Interviewer: The target is an XRE family transcriptional regulator: MYPKLITAMREHNITEKDIARVLNIPYTTVRDRTKGKYSFTFEQAMLINKKLFPGYSSEELFEPKE

The starting nanobody, numbered sequentially, is: QVQLQESGGGLVQAGGSLRLSCTTSGFISDIPVLSWFRQAPGEEREFVGEIFTVVDKTRYADSVKGRFTISRDNAKNTFYLQMNSLKTEDTAVYYCARVREGGTYPSESAYDPWGQGTQVTVSS

Predicted starting complex, target first:
């Protein structure tokens, strides 16, 4: 689970479907990552950061927390 | 280097409408997030709204939600701020700004470049 990513999504009204569109992968694949079942790859995290959340540090955005 | 220039400001009566433009020297595809700010004299710059160009989604400050709309025209390399139901409180210089990669929200240093601004004056 990525708590800072979830907060950024809420602040900017960005949904898991929007992330799926950016990454060109199924919505359910994104949901599994935002719910903490699996991790995004480094390349996926970079693309999310650059295309949706350039105003955040990648290290903070994808820092896992439990 | 991307450059931004606002236009379309002016004097308008309360209840009226005005459309601002923000023209970029580069392609809109090189601007993942474009934000609008405003600043009244003696006040800090205030966030107005933003557009996410890849997913074509927008977000607005509560003070303008329902009255202001951000859009874009890729062929013209231009973003728009449509302002409806204008109030005297909307009087300000309006800026567009690109969210900088590696920025630090909500700091002004999270944005580069800024446009030069366009004055909007709403009379009662």
């Amino acid at each position: 689970m990525y708590p800072k990513l979830i907060t950024a999504m809420r602040e900017h009204n960005i949904t898991e479907k929007d992330i799926a569109r950016v990454l060109n992968i199924p919505y359910t694949t994104v949901r599994d990552r935002t719910k903490g079942k699996y991790s995004f790859t480094f390349e996926q995290a970079m693309l999310i950061n650059k295309k949706l959340f350039p105003g955040y540090s990648s290290e903070e955005l994808f820092e896992p927390k439990e | 280097q991307v450059q931004l220039q606002e236009s379309g400001g002016g004097l308008v009566q309360a209840g009226g409408s005005l459309r601002l433009s923000c023209t970029t020297s580069g392609f809109i595809s090189d601007i993942p997030v474009l934000s609008w700010f405003r600043q009244a004299p003696g006040e800090e710059r205030e966030f107005v709204g933003e557009i996410f160009t890849v997913v074509d989604k927008t977000r607005y400050a509560d003070s303008v939600k329902g009255r202001f709309t951000i859009s874009r025209d890729n062929a013209k390399n231009t973003f728009y701020l449509q302002m409806n139901s204008l109030k005297t409180e909307d009087t300000a210089v309006y800026y567009c700004a690109r969210v900088r990669e590696g920025g630090t929200y909500p700091s002004e240093s999270a944005y580069d470049p800024w446009g030069q601004g366009t004055q909007v004056t709403v009379s009662s």

Designer: Every structure and binding outcome here is predicted, not measured.

Interviewer: Does p.Val54Ile + p.Gly103Lys in the binder do anything to binding at all?

Designer: Yes, it weakens predicted binding. Ile54 rests against target Lys51 as valine does, and Lys103 only grazes the target's Gly55 to Ser57 stretch. Binder Tyr105 loses its packing against target His12 and Gly55, perhaps because replacing a flexible glycine reshapes CDR3.

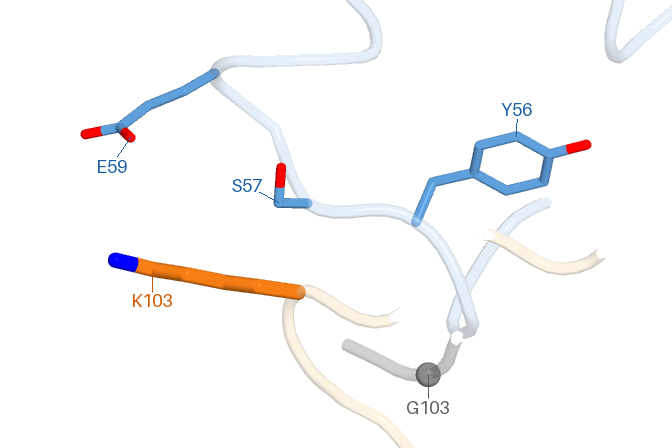
The p.Gly103Lys change near target Tyr56, Ser57 and Glu59, with the old binder overlaid on the new pose, old residue gray, new orange and target blue. These views use one predicted model apiece and draw its polar contacts as dashes; the discussion ignores those that don't recur across predictions.

Interviewer: Is p.Gly103Ile + p.Tyr105Gln something I'd regret ordering?

Designer: Probably; predicted binding gets worse. Binder Tyr105 lies against target His12, Gly55 and Tyr56 and bonds backbone to backbone with Gly55. Gln105 holds no lasting contact, and Ile103 stays peripheral, so the missing ring is a plausible cause.

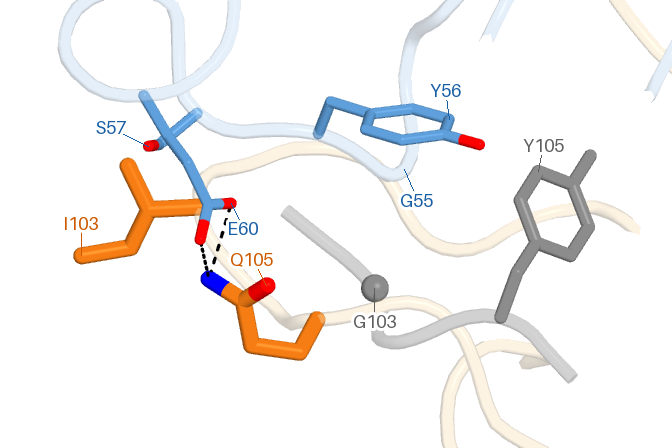
The p.Gly103Ile + p.Tyr105Gln changes near target Gly55, Tyr56, Ser57 and Glu60, with the old binder overlaid.

Interviewer: Should I expect p.Phe52Pro + p.Val99Ile to leave binding intact, or change it?

Designer: Expect a change for the worse. In CDR2, Phe52 covers target His12, Ile14 and Leu52, whereas proline only brushes Ile14. Gains elsewhere, including Ile99 reaching target Gly55 and binder Glu101 pairing with target Lys50, apparently cannot compensate.

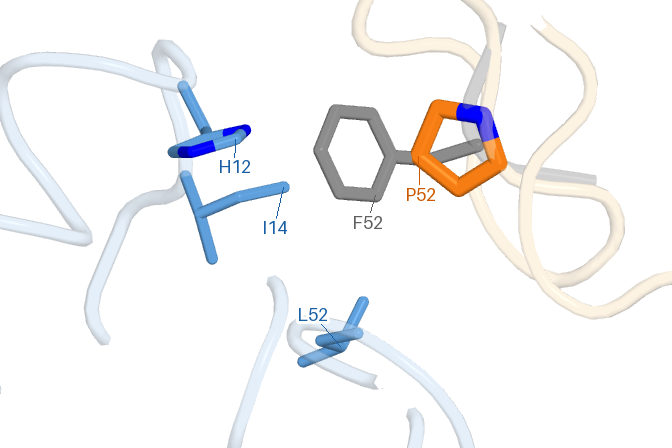
The p.Phe52Pro change beside target His12, Ile14 and Leu52.

Interviewer: True or false: p.Glu50Tyr strengthens binding.

Designer: False; modelled binding gets weaker. Binder Glu50 hydrogen-bonds to target His12. A bulky ring may not fit there, but the variant cannot be placed reliably, so that is conjecture.

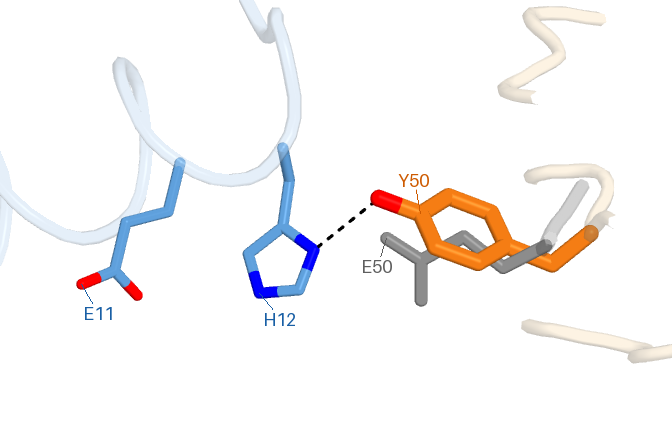
The p.Glu50Tyr change near target Glu11 and His12.

Interviewer: Does p.Val55Leu + p.Thr104Lys affect binding?

Designer: Yes, it strengthens predicted binding, and this becomes the current lead. In CDR2, Val55 sits against target Asp18 and Leu52. The longer leucine keeps both and adds packing against target Arg21 and Val22. Binder position 104 only skims target Gly55 either way, though this step cannot separate the two changes.

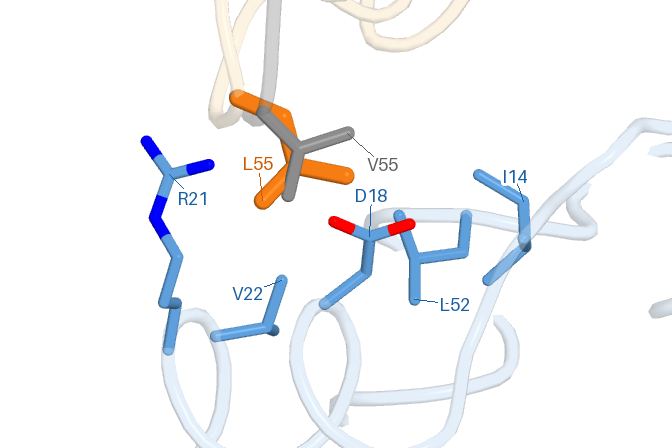
The p.Val55Leu change among target Ile14, Asp18, Arg21, Val22 and Leu52.

Interviewer: Would I regret adding p.Arg100Ser?

Designer: No, computed binding improves, so it joins the current lead. The contacts don't explain why: both residues sit in CDR3 at the fringe of target Pro54 and Gly55.

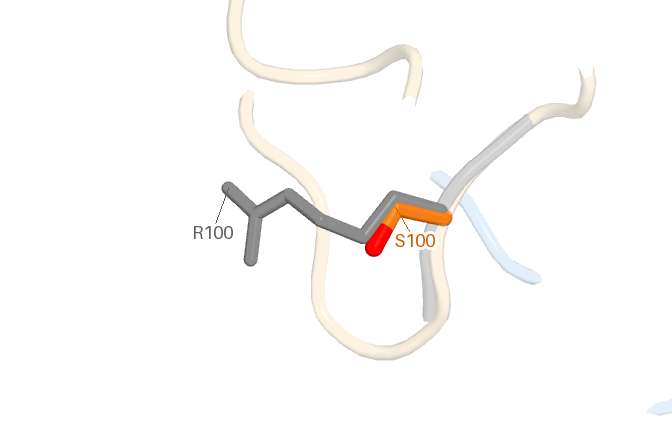
The p.Arg100Ser change, with no target residue close enough to draw.

Interviewer: Should I expect the reversal p.Leu55Val to leave binding intact?

Designer: No, predicted binding worsens. Valine makes a backbone hydrogen bond to target Arg21 but no longer reaches Val22 on the same helix. This isolates binder position 55 and suggests that leucine's extra hydrophobic reach matters.

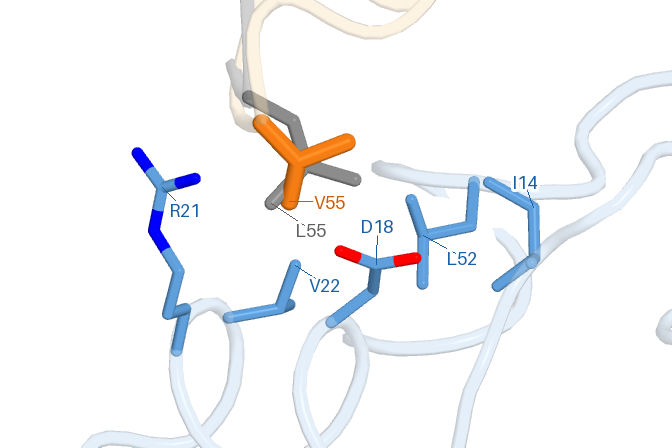
The p.Leu55Val change beside target Asp18, Arg21, Val22 and Leu52.

Interviewer: True or false: p.Leu55Val + p.Ser100Gln strengthens binding.

Designer: False; it is predicted to weaken it. Val55 again falls short of target Val22, while Gln100, like serine, hardly meets the target. Any separate cost of glutamine is unresolved.

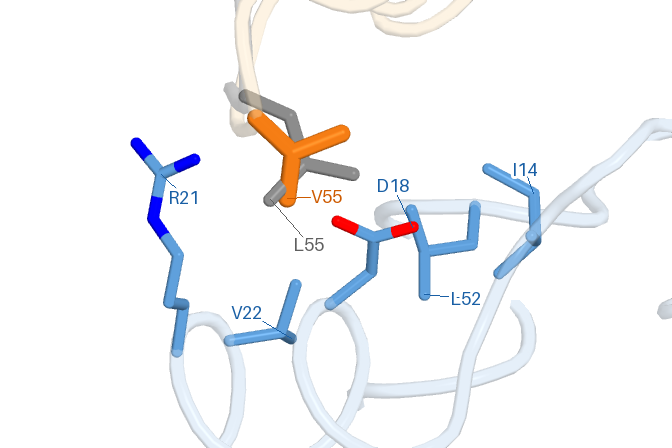
The p.Leu55Val change with target Ile14, Asp18, Arg21, Val22 and Leu52.

Interviewer: Does p.Val33Leu do anything to binding?

Designer: Yes, it weakens predicted binding greatly. In CDR1, Val33 nestles against target Pro54. Leucine only grazes that proline and target His12 and Leu52. This spot seems to need valine's compact shape, beyond simple hydrophobicity.

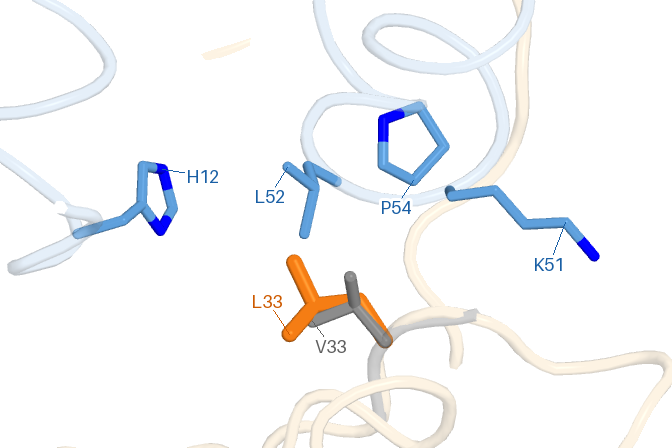
The p.Val33Leu change near target His12, Lys51, Leu52 and Pro54.

Interviewer: Is p.Phe52Ser + p.Leu55Trp an order I'd regret?

Designer: Probably; modelled binding gets far worse. Binder Phe52 and Leu55 together cover target Ile14, Val22 and Leu52. Serine may leave that hydrophobic patch exposed and tryptophan may crowd it, but there is no trustworthy pose to confirm either idea.

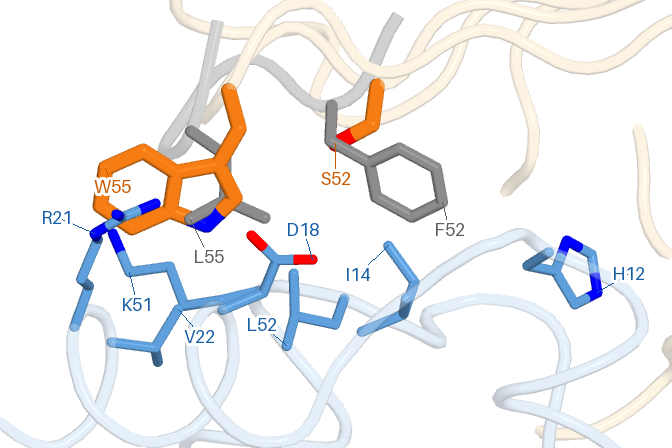
The p.Phe52Ser + p.Leu55Trp changes near target His12, Ile14, Val22 and Leu52.

Interviewer: Will p.Phe52Leu + p.Arg59Gln leave binding intact, or change it?

Designer: Change it, much for the worse in the prediction. Leu52 in the binder keeps contact with target Leu52 but loses His12 and Ile14. Gln59 retains the hydrogen bond to target Glu11's backbone while losing Asn13. Leucine may be too small to replace the ring, although both changes could contribute.

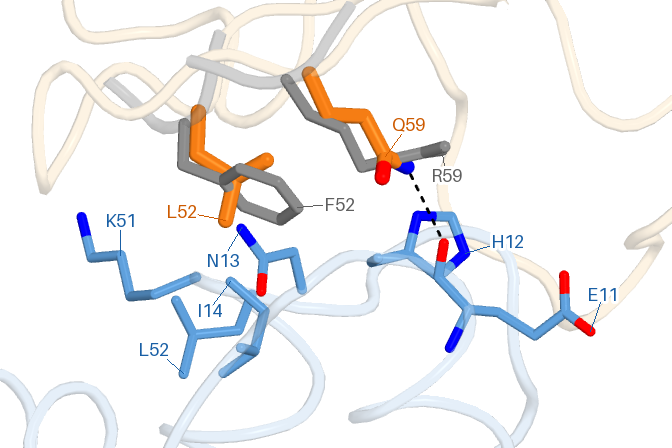
The p.Phe52Leu + p.Arg59Gln changes beside target Glu11, His12, Asn13, Ile14 and Leu52.

Interviewer: True or false: p.Arg59Tyr strengthens binding.

Designer: False; computed binding gets weaker. In CDR2, Arg59 hydrogen-bonds to target Glu11's backbone and lies along His12 and Asn13. Tyrosine keeps only the Asn13 contact, suggesting that a long, flexible donor suits this helix end better.

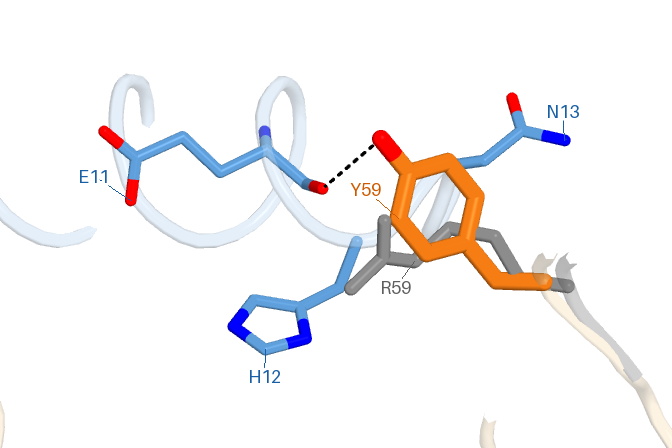
The p.Arg59Tyr change near target Glu11, His12 and Asn13.

Interviewer: Does p.Lys57Leu + p.Glu101Ile make any difference?

Designer: Yes, predicted binding falls sharply. Binder Lys57 forms a salt bridge with target Asp18 and a hydrogen bond to target Asn13's backbone. Leucine still touches Asp18 but can make neither bond, and binder Leu55 also loses target Asp18 and Leu52. Position 101 stays marginal, so the lost lysine is the likelier, though unisolated, cause.

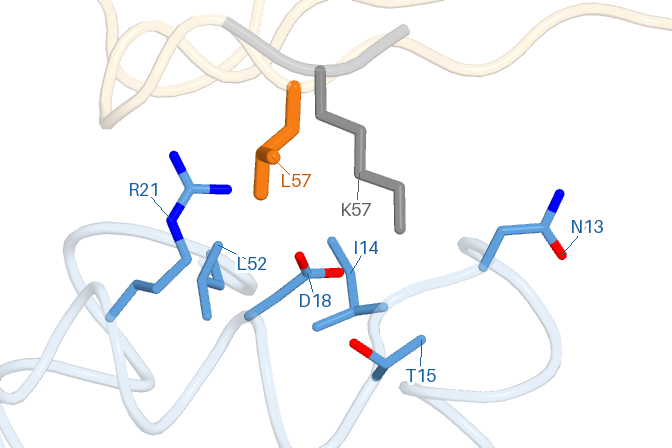
The p.Lys57Leu change near target Asn13, Ile14, Asp18 and Arg21.

Interviewer: Would I regret ordering p.Ser100Phe?

Designer: Probably; expected binding gets worse. Both residues merely skim target Pro54 and Gly55, so the contacts offer no explanation. Since serine also outperforms arginine, CDR3 may prefer something small here.

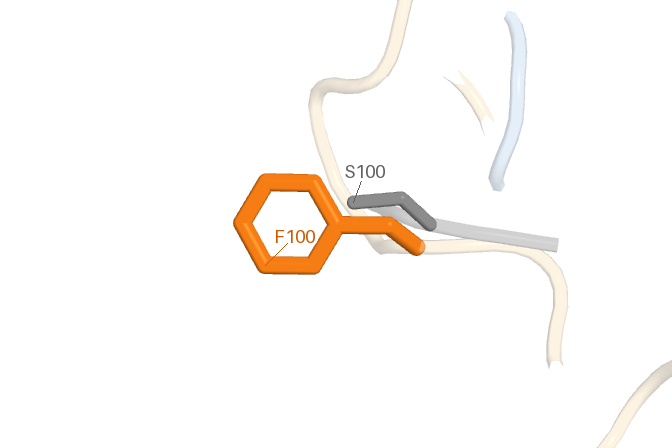
The p.Ser100Phe change, with no target residue near enough to show.

Interviewer: Should I expect p.Pro32Ala + p.Pro106Tyr to alter binding?

Designer: Yes, for the worse, as modelled. In CDR1, Pro32 leans on target Lys50 and Lys51, and alanine trades the Lys50 contact for target Pro54. Tyr106 only brushes target Glu11 and His12, apparently adding little. Either proline could also be supporting its loop's shape.

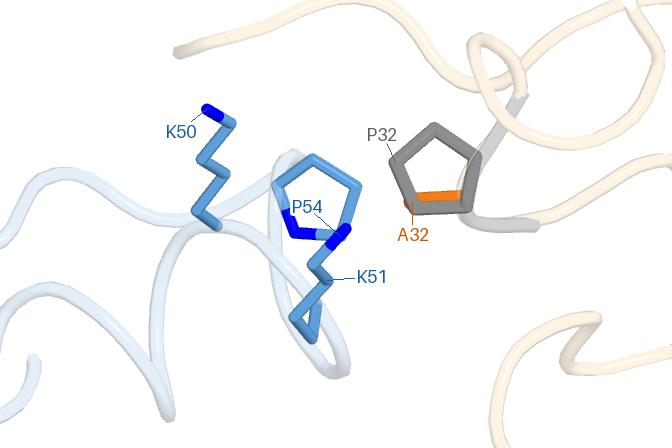
The p.Pro32Ala change beside target Lys50, Lys51 and Pro54.

Interviewer: True or false: p.Pro32Asp + p.Tyr105His strengthens binding.

Designer: True, predicted binding improves, and both enter the current lead. Negatively charged Asp32 keeps the packing against target Lys50 and Lys51 and adds salt bridges to both. His105 gives up target His12 but stays against Gly55 and Tyr56, gaining a backbone hydrogen bond with the first and a hydrogen bond to the second. Binder Glu101 also pairs with target Lys50, and binder Val54 reaches target Val22. Either change, or both, could be responsible.

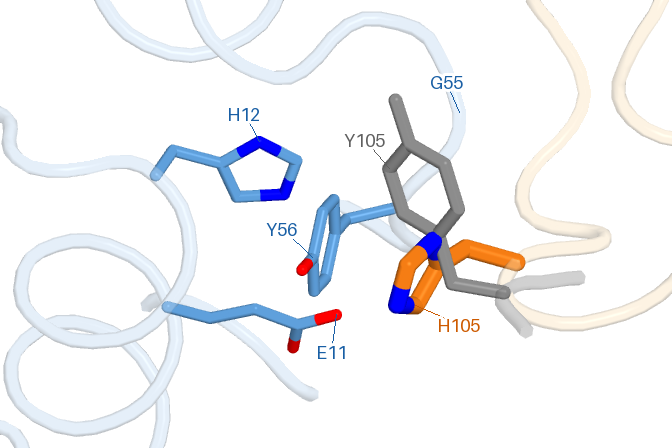
The p.Tyr105His change near target Glu11, His12, Gly55 and Tyr56.

Interviewer: Does p.Asp32Pro + p.Ser100Lys do anything to binding?

Designer: Yes, it greatly weakens computed binding. Pro32 cannot form the salt bridges to target Lys50 and Lys51. Binder Glu101 loses its bridge too, and His105 its backbone bond to target Gly55. Lys100 scarcely meets the target, but large residues fare poorly there, so both changes may contribute.

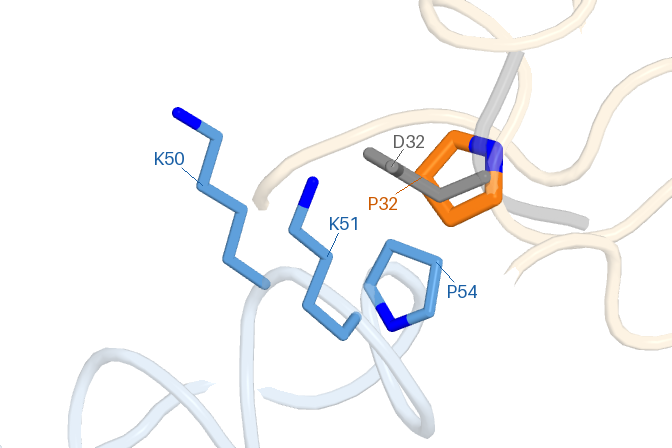
The p.Asp32Pro change beside target Lys50, Lys51 and Pro54.

Interviewer: Which design comes out best overall?

Designer: The one carrying p.Pro32Asp + p.Val55Leu + p.Arg100Ser + p.Thr104Lys + p.Tyr105His. It is predicted to bind far better than the start, with a confidently modelled interface: QVQLQESGGGLVQAGGSLRLSCTTSGFISDIDVLSWFRQAPGEEREFVGEIFTVLDKTRYADSVKGRFTISRDNAKNTFYLQMNSLKTEDTAVYYCARVSEGGKHPSESAYDPWGQGTQVTVSS

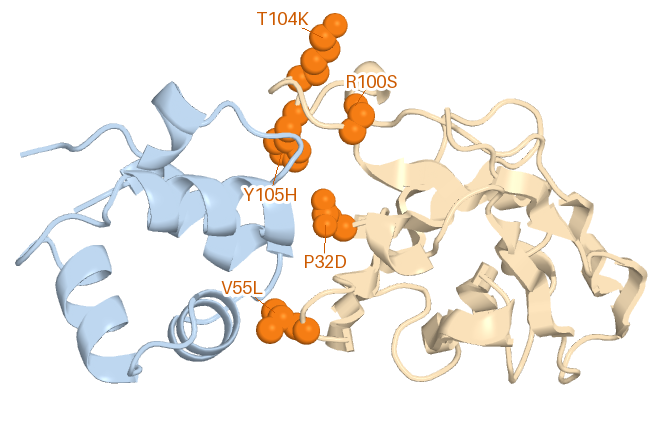
The whole final complex, target pale blue and binder pale orange, with side chains that differ from the start as orange spheres.

Interviewer: So what does this target want from a binder?

Designer: The predictions favor closely fitted hydrophobic contacts: aromatic Phe52 over target His12, Ile14 and Leu52, Leu55 reaching target Val22, and compact Val33 against target Pro54.

Around those, they favor complementary polar groups. Acidic Asp32 and Glu101 face the target's Lys50 and Lys51 patch, basic Lys57 meets target Asp18, and Glu50 and Arg59 hydrogen-bond to target His12 and Glu11 respectively. In CDR3, they favor a small serine at 100 and a ring such as histidine at 105, against target Gly55 and Tyr56.

They argue against lengthening binder Val33, shortening Leu55, enlarging Ser100, or putting tyrosine at 50 or 59. Replacing binder Phe52, Lys57 or Gly103 also looks unfavorable, though that evidence comes only from paired changes.